# Residue swaps in an 87-residue minibinder against a PaaI family thioesterase

The target was a PaaI family thioesterase from a Dehalococcoidia bacterium; the sequence shown may be one domain of it.

Target sequence: MPKPFPHDTPQPETFVGRLGIRVTGKGEGFARCELEVEPWFLNHRGGVVHGGVIFSLVDTGTAAAVHTVMDPDEVCSTIELTLTYLRAVRSGQLVCESRVLRRGNRVVFLEAEVFNDGELVAKGLGTYYVTRGKGPKAPEAP

Starting binder sequence: SRTKLTELKMNKKEGLKLAEKLVEAFIKEVKEEDEDDEANVVIKIIKLDDDYVMYLIPVQAIKSGKILQIHILVDKNDDAEVYILEN

In silico complex, binder last:
């Protein structure tokens, strides 16, 4: 069985939940996430959605897709997530479709596409590190 | 899928040499399509764990947005898996 993704059920006190990102579809190596544009997403200049919102949608979507190809005892972390913004977003619905390109022994490669009301507005590539029991070590912080 | 992924096996030295040639070819192609375009090249070396080091070479054309990413996953024996992503 694939590993459950924590944001399959949104938690309102989390970053993903507060943004309103919803996982609306999953398959083997695939995830679809949706997000309705809200006025507080817009920057001061020109009423354009802050790129960080779009990035957060892609980060959630690619992680959801990775979880569909993980065993329950595996953990993952992002090595790199690269996003190219193609068009400004002002309103409507955002949809991120993420697909696993290749699952290796320790790494998973993904692509993502972001649509705004059906129009491609961003594209991305993601690389995840997958291990059993823990991700890359982090220094202990006070 | 809009991304082409190529997977190859070789040793570390061969992988780095191939990456150099691919980056040079990508930059040349970017310039041939639009002389005013430029490509950003970054080389990252990431120790994933005790057994593996990754060389990650993302290359992106600034105006067109074309992407070449090369991942060279190297084990303790200097054997490498090379992943080439083009988008």
């Amino acid at each position: 069985m694939p590993k459950p993704f924590p944001h399959d059920t949104p938690q309102p006190e989390t970053f993903v939940g507060r943004l309103g990102i919803r996982v609306t579809g999953k398959g083997e190596g695939f995830a679809r996430c949706e997000l309705e544009v809200e006025p507080w997403f817009l920057n001061h200049r020109g009423g354009v959605v802050h790129g960080g919102v779009i990035f957060s949608l892609v980060d959630t979507g690619t992680a959801a897709a990775v979880h569909t190809v993980m065993d329950p005892d595996e953990v993952c972390s992002t090595i790199e997530l690269t996003l190219t913004y193609l068009r400004a977003v002002r309103s409507g619905q955002l949809v991120c479709e993420s697909r696993v390109l290749r699952r290796g022994n320790r790494v998973v490669f993904l692509e993502a596409e972001v649509f705004n009301d059906g129009e491609l507005v961003a594209k991305g590539l993601g690389t995840y590190y997958v291990t059993r029991g823990k991700g890359p070590k982090a220094p202990e912080a006070p | 899928s809009r991304t082409k992924l190529t997977e190859l096996k070789m040793n570390k030295k061969e992988g780095l040499k191939l990456a150099e040639k691919l980056v040079e070819a990508f930059i040349k192609e970017v310039k041939e399509e639009d002389e005013d375009d430029e490509a950003n090249v970054v080389i990252k070396i990431i120790k994933l764990d005790d057994d593996y080091v990754m060389y990650l070479i993302p290359v992106q054309a600034i105006k067109s947005g074309k992407i070449l990413q090369i991942h060279i996953l190297v084990d303790k024996n200097d054997d490498a898996e090379v992943y080439i992503l083009e988008n």

Structures and binding outcomes alike were computed with a structure prediction model, which scored the interface; nothing was measured.

## Trial 1: Lys44Tyr/Tyr83Ile

Here Lys44Tyr/Tyr83Ile was examined, with the starting design as the running best. Binding to the target was predicted to be enhanced by it, and the double swap was carried forward. Binder Lys44, on strand 2, had paired its charge with target Glu80, whereas Tyr44 made no steady contact. On strand 5, Tyr83 had lain against target Phe109; Ile83 packed on both Phe109 and Arg102. Nearby, binder Glu81 gained a salt bridge with target Arg102. A compact nonpolar side chain may suit Phe109 and the carbon chain of Arg102, but the two swaps were not separated.

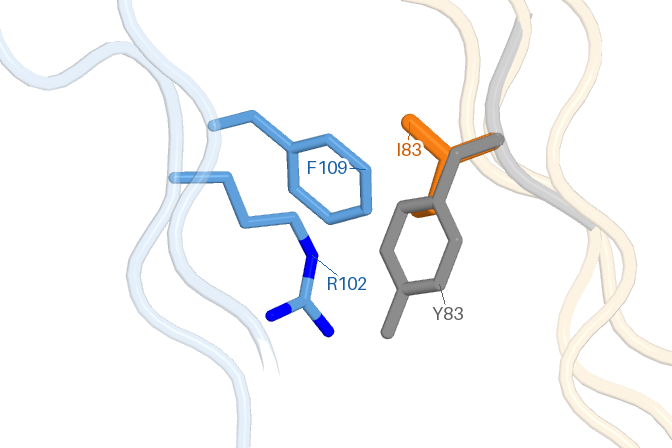
Close-up of Tyr83Ile, with the old side chain in gray, the new one in orange, and target residues Arg102 and Phe109 in blue. Here and below, any dashes link polar atoms that lie close in one sampled model; the discussion ignores those that don't recur across predictions.

## Trial 2: Leu5Phe/Lys47Ile

With Leu5Phe/Lys47Ile in place, the binder was predicted to bind the target less readily than the running best, which stayed as it was. Leu5, on strand 1 of the binder, had packed on target Leu101 and Arg102; Phe5 kept only Arg102. Position 47, on strand 2, had no steady target contact before or after its swap. Binder Thr3 also lost its packing on target Glu111, while Leu48 gained packing on Ile79. The larger ring at position 5 possibly fitted less well beside Leu101, though the pair was tested only together.

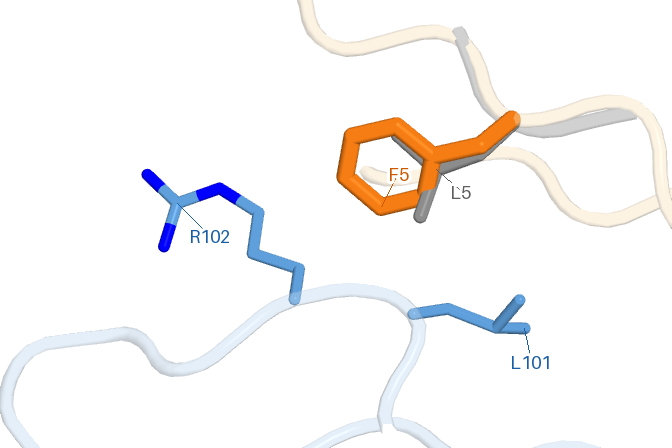
Close-up of Leu5Phe, with target residues Leu101 and Arg102.

## Trial 3: Arg2Phe/Met54Gln/Ile83Asn

Owing to Arg2Phe/Met54Gln/Ile83Asn, the complex was expected to weaken sharply, and the running best was kept. In the binder's first loop, Arg2 had formed a salt bridge with target Glu113. Phe2 kept the backbone hydrogen bond to Glu111 and packed on several neighbors, including Lys123 and Leu125, but could not replace the charge pair. On strand 3, Met54 had packed on target Ile79, while Gln54 made only slight contact with Val107. Asn83 kept Phe109 but lost Arg102. The likely common thread was polarity: an uncharged ring faced an acid, and polar side chains faced nonpolar surface. The share of each swap remained unknown.

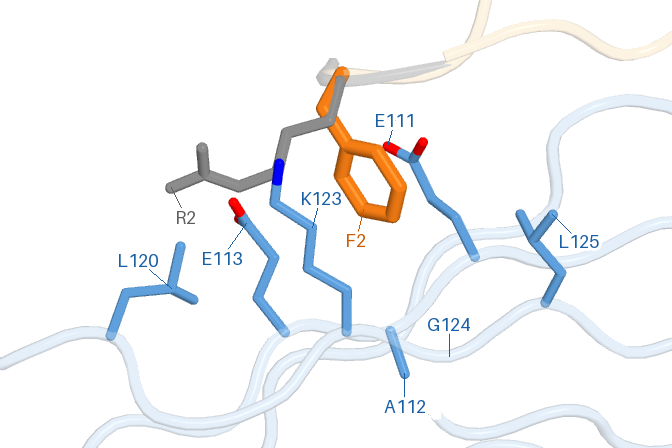
Close-up of Arg2Phe, with target residues Glu111, Ala112, Glu113, Leu120, Lys123, Gly124 and Leu125.

## Trial 4: Leu73Ile/Leu85Ile

It was Leu73Ile/Leu85Ile that was evaluated next, and the resulting binder was computed to be a looser binder of the target than the running best, which was retained. Leu73, on strand 4, had made only marginal contact with target Val107; Ile73 packed on it. Leu85, on strand 5, had packed on target Leu125, and Ile85 kept that contact and added Phe109. Contacts at both swapped positions therefore grew, and they do not explain the result. The losses lay elsewhere: binder Thr3 no longer packed on Glu111 or Leu125, nor Asn87 on Lys123.

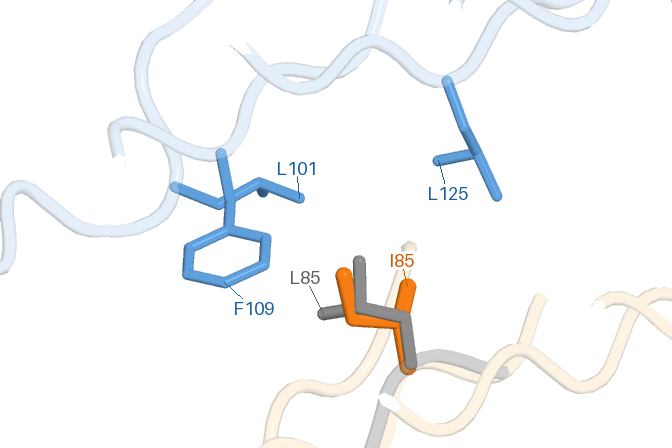
Close-up of Leu85Ile, with target residues Leu101, Phe109 and Leu125.

## Trial 5: Leu48Trp/Leu56Phe

Here Leu48Trp/Leu56Phe was examined. Binding to the target was predicted to be greatly diminished by it, so neither swap was carried forward. Leu48, on strand 2 of the binder, had packed on target Tyr129 and hydrogen-bonded to it through its backbone. Trp48 reached Ile79, Tyr129 and Pro136, but the backbone bond was gone. On strand 3, Phe56 packed on target Glu80 just as Leu56 had. Binder Arg2 lost its backbone bond to Glu111, and Gln69 its bond to Glu80. The bulk of tryptophan may have cost more in backbone bonding than its added packing returned.

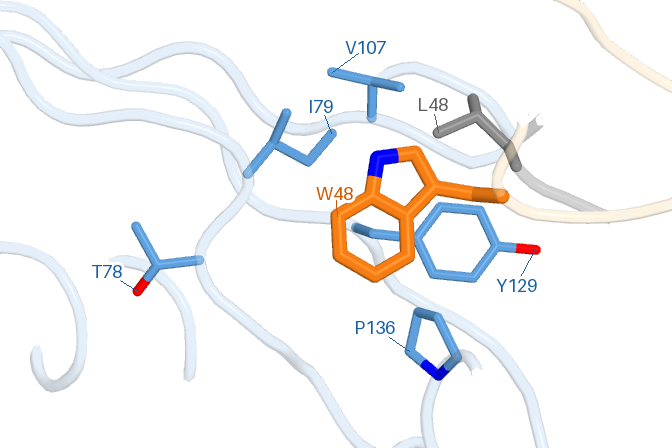
Close-up of Leu48Trp, with target residues Thr78, Ile79, Val107, Tyr129 and Pro136.

## Trial 6: Thr3Arg/Gly15Ala/Ile83Tyr

With Thr3Arg/Gly15Ala/Ile83Tyr in place, the binder was predicted to bind the target far less readily, and the running best stood. Thr3, in the first loop, had packed on target Leu101, Glu111 and Leu125 and hydrogen-bonded to Glu111. Arg3 formed a salt bridge with Glu111, but its positive charge also sat close to target Lys123. Position 15, on helix 1, touched nothing on the target in either form. Tyr83 kept Phe109 and lost Arg102. The modelled binding pose shifted, and Arg2 lost its salt bridge with Glu113. Repulsion between Arg3 and Lys123 may have contributed, but no single swap was isolated.

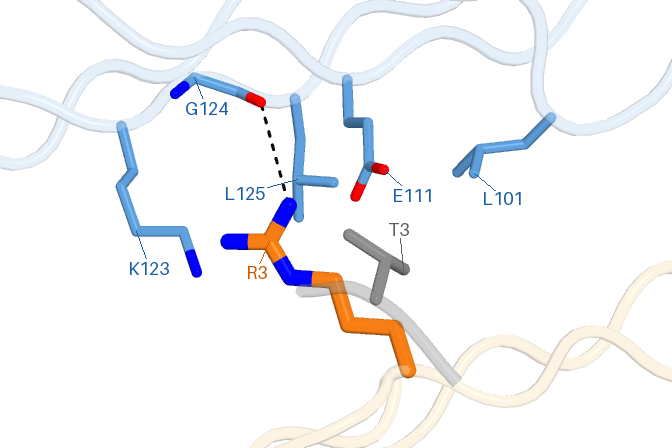
Close-up of Thr3Arg, with target residues Leu101, Glu111, Lys123, Gly124 and Leu125.

## Trial 7: Asp49Glu

Owing to Asp49Glu, the complex was expected to weaken, and the swap was not carried forward. Asp49, on strand 2 of the binder, had formed a salt bridge with target Arg106, along with a hydrogen bond to and packing on Tyr129. Glu49 kept only a hydrogen bond to Tyr129, made by its backbone. Neighboring Asp50 took up a salt bridge with Arg106 while Asp51 lost its own. Since the charge was unchanged, the extra length of glutamate was the probable source of the misfit.

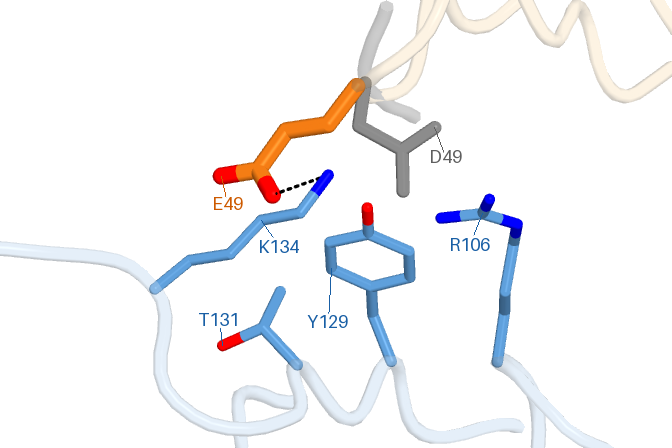
Close-up of Asp49Glu, with target residues Arg106, Tyr129, Thr131 and Lys134.

## Trial 8: Gln60Asp

It was Gln60Asp that was evaluated here, and the resulting binder was computed to be a much looser binder of the target than the running best, which remained in use. Gln60, on strand 3 of the binder, had formed a hydrogen bond with target Thr84. Asp60 made no steady contact, and no other contact changed notably. With only one swap made, the loss could be assigned to this position. A neutral amide seems better suited to this spot than a negatively charged acid.

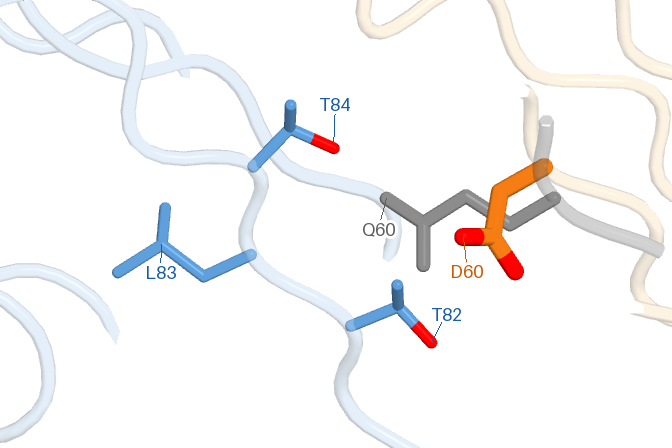
Close-up of Gln60Asp, with target residues Thr82, Leu83 and Thr84.

## Trial 9: Gln69Tyr

Here Gln69Tyr was examined. Binding to the target was predicted to be diminished by it, and the running best was unchanged. Gln69, on strand 4 of the binder, had hydrogen-bonded to target Glu80 and Thr82 and packed on Leu125. Tyr69 kept the bond to Thr82 and packed on Glu80 and Thr82, but lost the bond to Glu80 and the contact with Leu125. Farther off, binder Arg2 lost its backbone bond to Glu111 and its salt bridge with Glu113. The larger aromatic side chain may have been harder to accommodate than the slim amide.

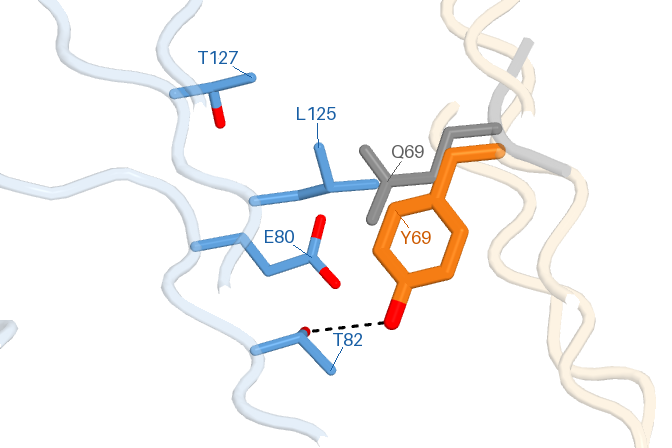
Close-up of Gln69Tyr, with target residues Glu80, Thr82, Leu125 and Thr127.

## Trial 10: Leu56Phe/His71Asn/Ile83Tyr

With Leu56Phe/His71Asn/Ile83Tyr in place, the binder was predicted to bind the target far less readily than the running best, which was kept. Phe56 packed on target Glu80, as Leu56 had. On strand 4, His71 had packed on Phe109 and hydrogen-bonded to Thr127; Asn71 kept only the packing. Tyr83 exchanged Arg102 for Val107 while staying on Phe109. Binder Arg2 again lost its bonds to Glu111 and Glu113, and Thr3 its backbone bond to Glu111. Losing those polar contacts with the acidic residues could account for much of the drop, but not for which swap caused it.

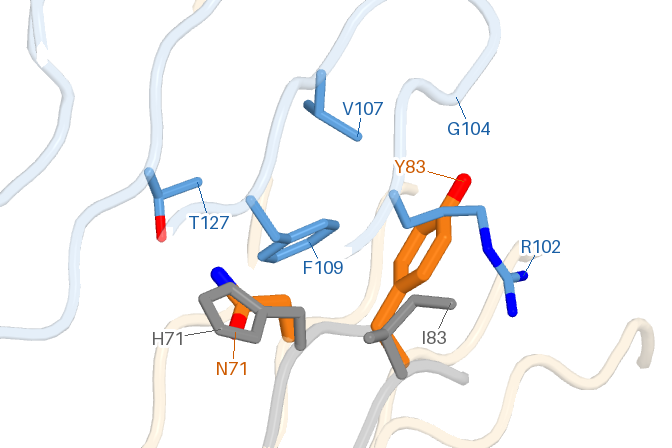
Close-up of Ile83Tyr and His71Asn, with target residues Arg102, Gly104, Val107, Phe109 and Thr127.

## Trial 11: Gln69Tyr/Leu73Lys

Owing to Gln69Tyr/Leu73Lys, the complex was expected to weaken sharply, and neither swap was adopted. Tyr69 this time hydrogen-bonded to target Glu80 and Thr127 and packed on Leu125, Gly126 and Thr127. Leu73 had sat at the margin of target Val107, and Lys73 made no steady contact at all. Binder Glu7 lost its packing on Arg102. Gln69Tyr alone, tested on the same running best, had cost less, so Lys73 probably added to the harm; a charged side chain gains little beside nonpolar Val107.

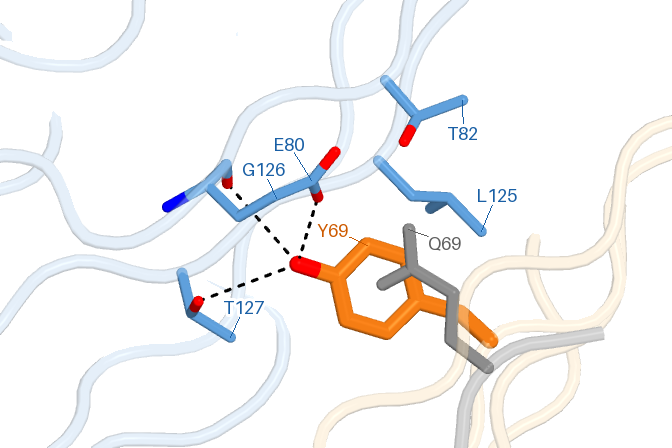
Close-up of Gln69Tyr, with target residues Glu80, Thr82, Leu125, Gly126 and Thr127.

## Trial 12: Pro58Lys

It was Pro58Lys that was evaluated, and the resulting binder was computed to be a tighter binder of the target than the running best, which it replaced. Pro58, on strand 3 of the binder, had made no steady contact with the target. Lys58 formed a salt bridge with target Glu80, and it hydrogen-bonded to and packed on Thr82. This was a single swap, so the gain belonged to position 58. A positive charge placed near an unpaired acid is the likely reason.

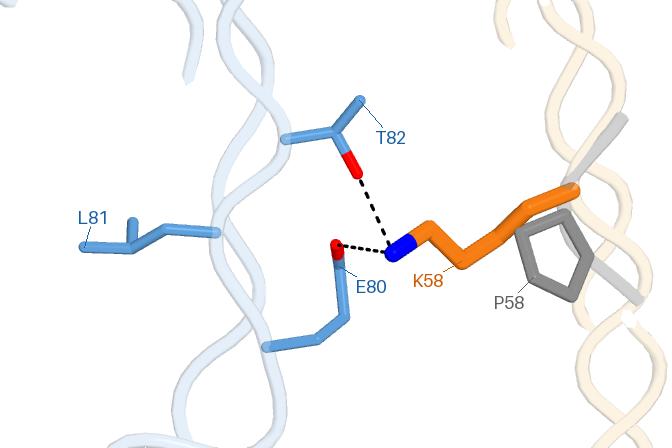
Close-up of Pro58Lys, with target residues Glu80, Leu81 and Thr82.

## Trial 13: Leu56Phe

Here Leu56Phe was examined alone, on the design carrying Lys58. Binding to the target was predicted to be essentially unaffected by it, and the running best kept Leu56. Both side chains, on strand 3 of the binder, packed on target Glu80. Gln69 lost its hydrogen bonds to Glu80 and Thr82, yet the prediction barely moved. Either nonpolar side chain apparently serves at this position. The large losses in the two earlier trials containing Phe56 were therefore less likely to stem from it, although those designs lacked Lys58.

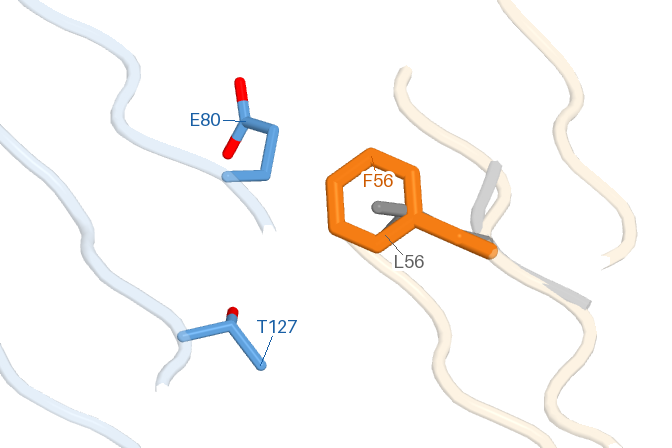
Close-up of Leu56Phe, with target residues Glu80 and Thr127.

## Trial 14: Arg2Lys/Thr3Arg/Gly65Ile

With Arg2Lys/Thr3Arg/Gly65Ile in place, the binder was predicted to bind the target far less readily, and the running best was retained. Lys2 held the same charge as Arg2 but made no steady contact, so both the backbone bond to target Glu111 and the salt bridge with Glu113 disappeared. Arg3 paired with Glu111 but again lay near the like charge of Lys123. On strand 4, Gly65 had hydrogen-bonded to Lys123 through its backbone; Ile65 packed on Thr84 instead. Crowding of positive charge around Lys123 may have disturbed the loop, though the three swaps cannot be told apart.

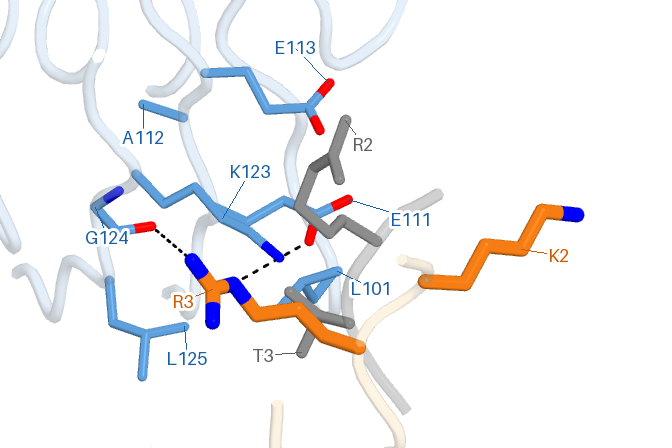
Close-up of Thr3Arg and Arg2Lys, with target residues Leu101, Glu111, Ala112, Glu113, Lys123, Gly124 and Leu125.

## Trial 15: Leu48Pro/Gln60Glu

Owing to Leu48Pro/Gln60Glu, the complex was expected to weaken sharply, and the running best was left alone. Leu48 had packed on target Ile79 and Tyr129; Pro48 kept only Tyr129. Glu60 made just a slight approach to Thr84, where Gln60 had hydrogen-bonded. Binder Met54 lost Ile79 as well, and Leu85 lost Leu125. Glutamate is nearly the same size as glutamine, so its negative charge is a plausible culprit, in line with Gln60Asp. The contribution of Pro48 was not isolated.

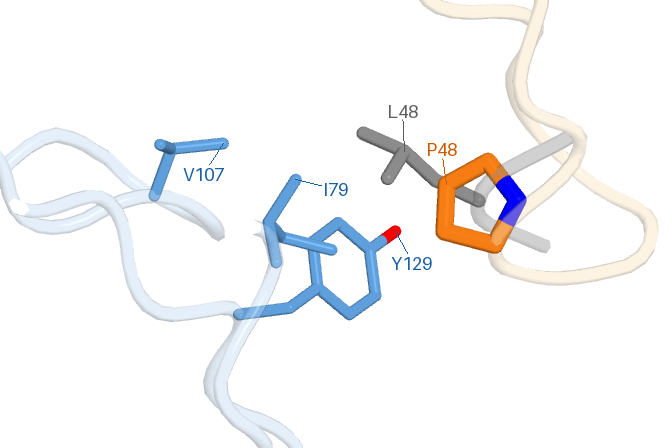
Close-up of Leu48Pro, with target residues Ile79, Val107 and Tyr129.

## Trial 16: Glu7Gln/Ile67Met/His71Ala

It was Glu7Gln/Ile67Met/His71Ala that was evaluated, and the resulting binder was computed to be about as tight a binder of the target as the running best, which was not replaced. On strand 1, Glu7 had formed a salt bridge with target Arg102; Gln7 held the same residue by a hydrogen bond. On strand 4, Met67 extended the packing of Ile67 on Leu125 to Thr82, Lys123 and Gly124. Ala71 kept Phe109 but lost the hydrogen bond to Thr127. The broader packing of methionine may have offset the weaker polar contacts.

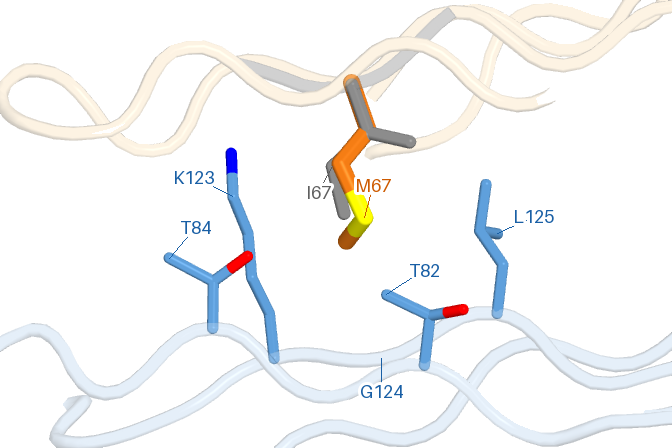
Close-up of Ile67Met, with target residues Thr82, Thr84, Lys123, Gly124 and Leu125.

## Trial 17: Arg2Tyr/Asp49Gly

Here Arg2Tyr/Asp49Gly was examined. Binding to the target was predicted to be greatly diminished by it, and neither swap was kept. Tyr2 retained the backbone bond to target Glu111 and the packing on Glu113, but not the salt bridge. Gly49, lacking a side chain, kept only a backbone hydrogen bond to Tyr129 and lost the salt bridge with Arg106. Two charge pairs thus vanished together, which plausibly explains the size of the loss without dividing it between the positions.

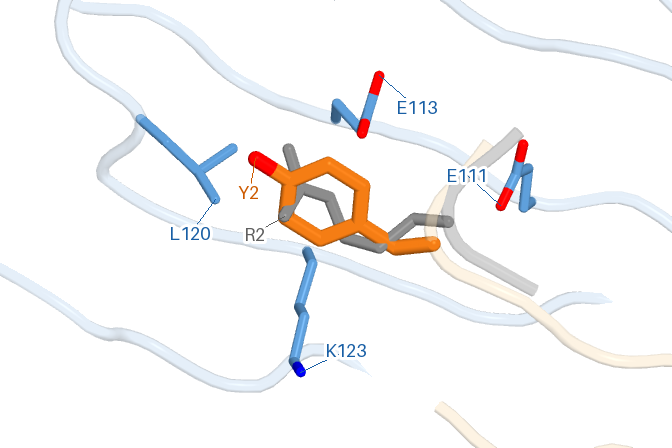
Close-up of Arg2Tyr, with target residues Glu111, Glu113, Leu120 and Lys123.

## Trial 18: Phe26Tyr/His71Asn/Leu73Ile

With Phe26Tyr/His71Asn/Leu73Ile in place, the binder was predicted to bind the target more readily, and it became the running best. Position 26, on helix 1, made no steady target contact in either form. Asn71 kept its packing on target Phe109 and gave up the hydrogen bond to Thr127, which Gln69 took over while losing Glu80 and Thr82. Ile73 packed on Val107, as Leu73 had. Binder Leu5 gained Arg102 and Met54 gained Val107. These mixed changes do not clearly explain the gain, and no swap could be credited separately.

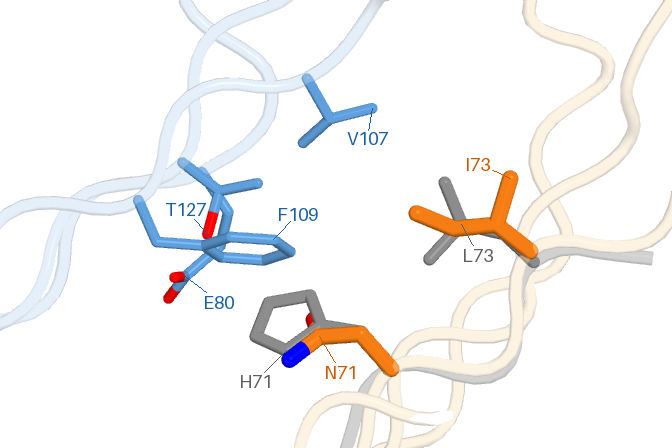
Close-up of His71Asn and Leu73Ile, with target residues Glu80, Val107, Phe109 and Thr127.

## Trial 19: Tyr52Ser/Lys58Asn

Owing to Tyr52Ser/Lys58Asn, the complex was expected to hold about as before, and the running best was not replaced. Tyr52, on strand 3 of the binder, had hydrogen-bonded to target Asn105 and packed on Arg106; Ser52 made no steady contact. Asn58 kept the hydrogen bond to and packing on Thr82 but lost the salt bridge with Glu80. Binder Asp51 also released Arg106. New backbone hydrogen bonds, from Asp49 to Tyr129 and from Gly65 to Thr84 and Lys123, may have compensated.

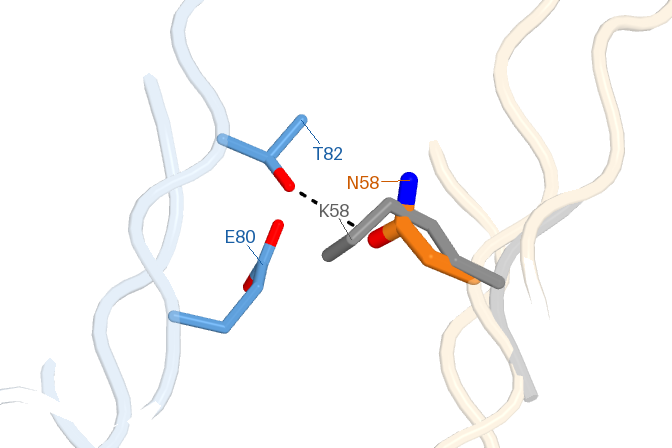
Close-up of Lys58Asn, with target residues Glu80 and Thr82.

## The overall best design

The best design overall was the one from trial 18, combining Lys44Tyr, Tyr83Ile, Pro58Lys, Phe26Tyr, His71Asn and Leu73Ile. It was predicted to bind far better than the starting design, with a confidently modelled interface.

Final binder sequence: SRTKLTELKMNKKEGLKLAEKLVEAYIKEVKEEDEDDEANVVIYIIKLDDDYVMYLIKVQAIKSGKILQINIIVDKNDDAEVIILEN

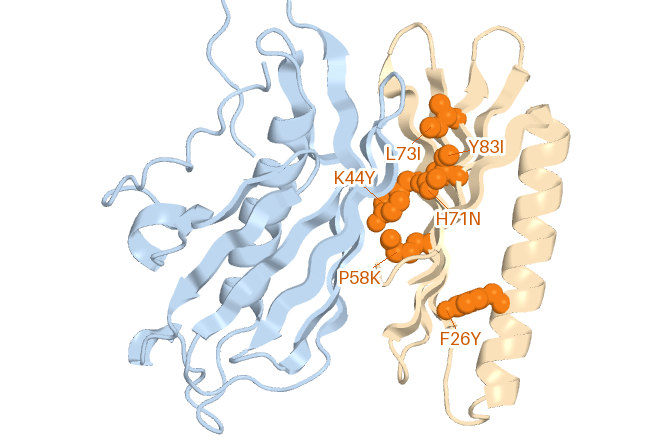
The whole final complex, with the target in pale blue, the binder in pale orange, and the side chains that differ from the start as orange spheres.

## What this target wants from a binder

The predictions favored a binder that matches the target's charges at the edges and packs nonpolar side chains between them. Asp49 is the clearest acidic position: it faces target Arg106 and Tyr129, and even glutamate was predicted to be worse. Glu7 and Glu81 both pair with Arg102, although glutamine at 7 was tolerated alongside other swaps. Arg2 answers Glu113, and every trial replacing it was predicted to do far worse, but always with companion swaps. Lysine at 58, near Glu80 and Thr82, improved the prediction by itself; asparagine there cost little when paired with Tyr52Ser.

Position 60 calls for a neutral hydrogen-bonding side chain facing Thr84. Aspartate alone was strongly disfavored, and glutamate fared badly in combination. Glutamine was also preferred to tyrosine at 69. At position 3, small, polar threonine appears to suit Glu111, since both combinations placing arginine there, near Lys123, were heavily penalized.

Nonpolar side chains suit positions 5, 48, 54, 73, 83 and 85, which lie against parts of Leu101, Val107, Phe109, Leu125 and Tyr129. Isoleucine at 83 featured in the favored designs, while combinations with tyrosine or asparagine there fared far worse. Leucine at 48 outlasted tryptophan and proline, again only in combined tests. Position 56 accepts leucine or phenylalanine, and position 71 tolerates small side chains in some settings.

The predictions therefore advise against acids at 60, lysine at 73, added positive charge near Lys123, and the loss of the charge pairs at 2 and 49. Where swaps were tested only together, these remain leads for single-swap tests rather than settled rules.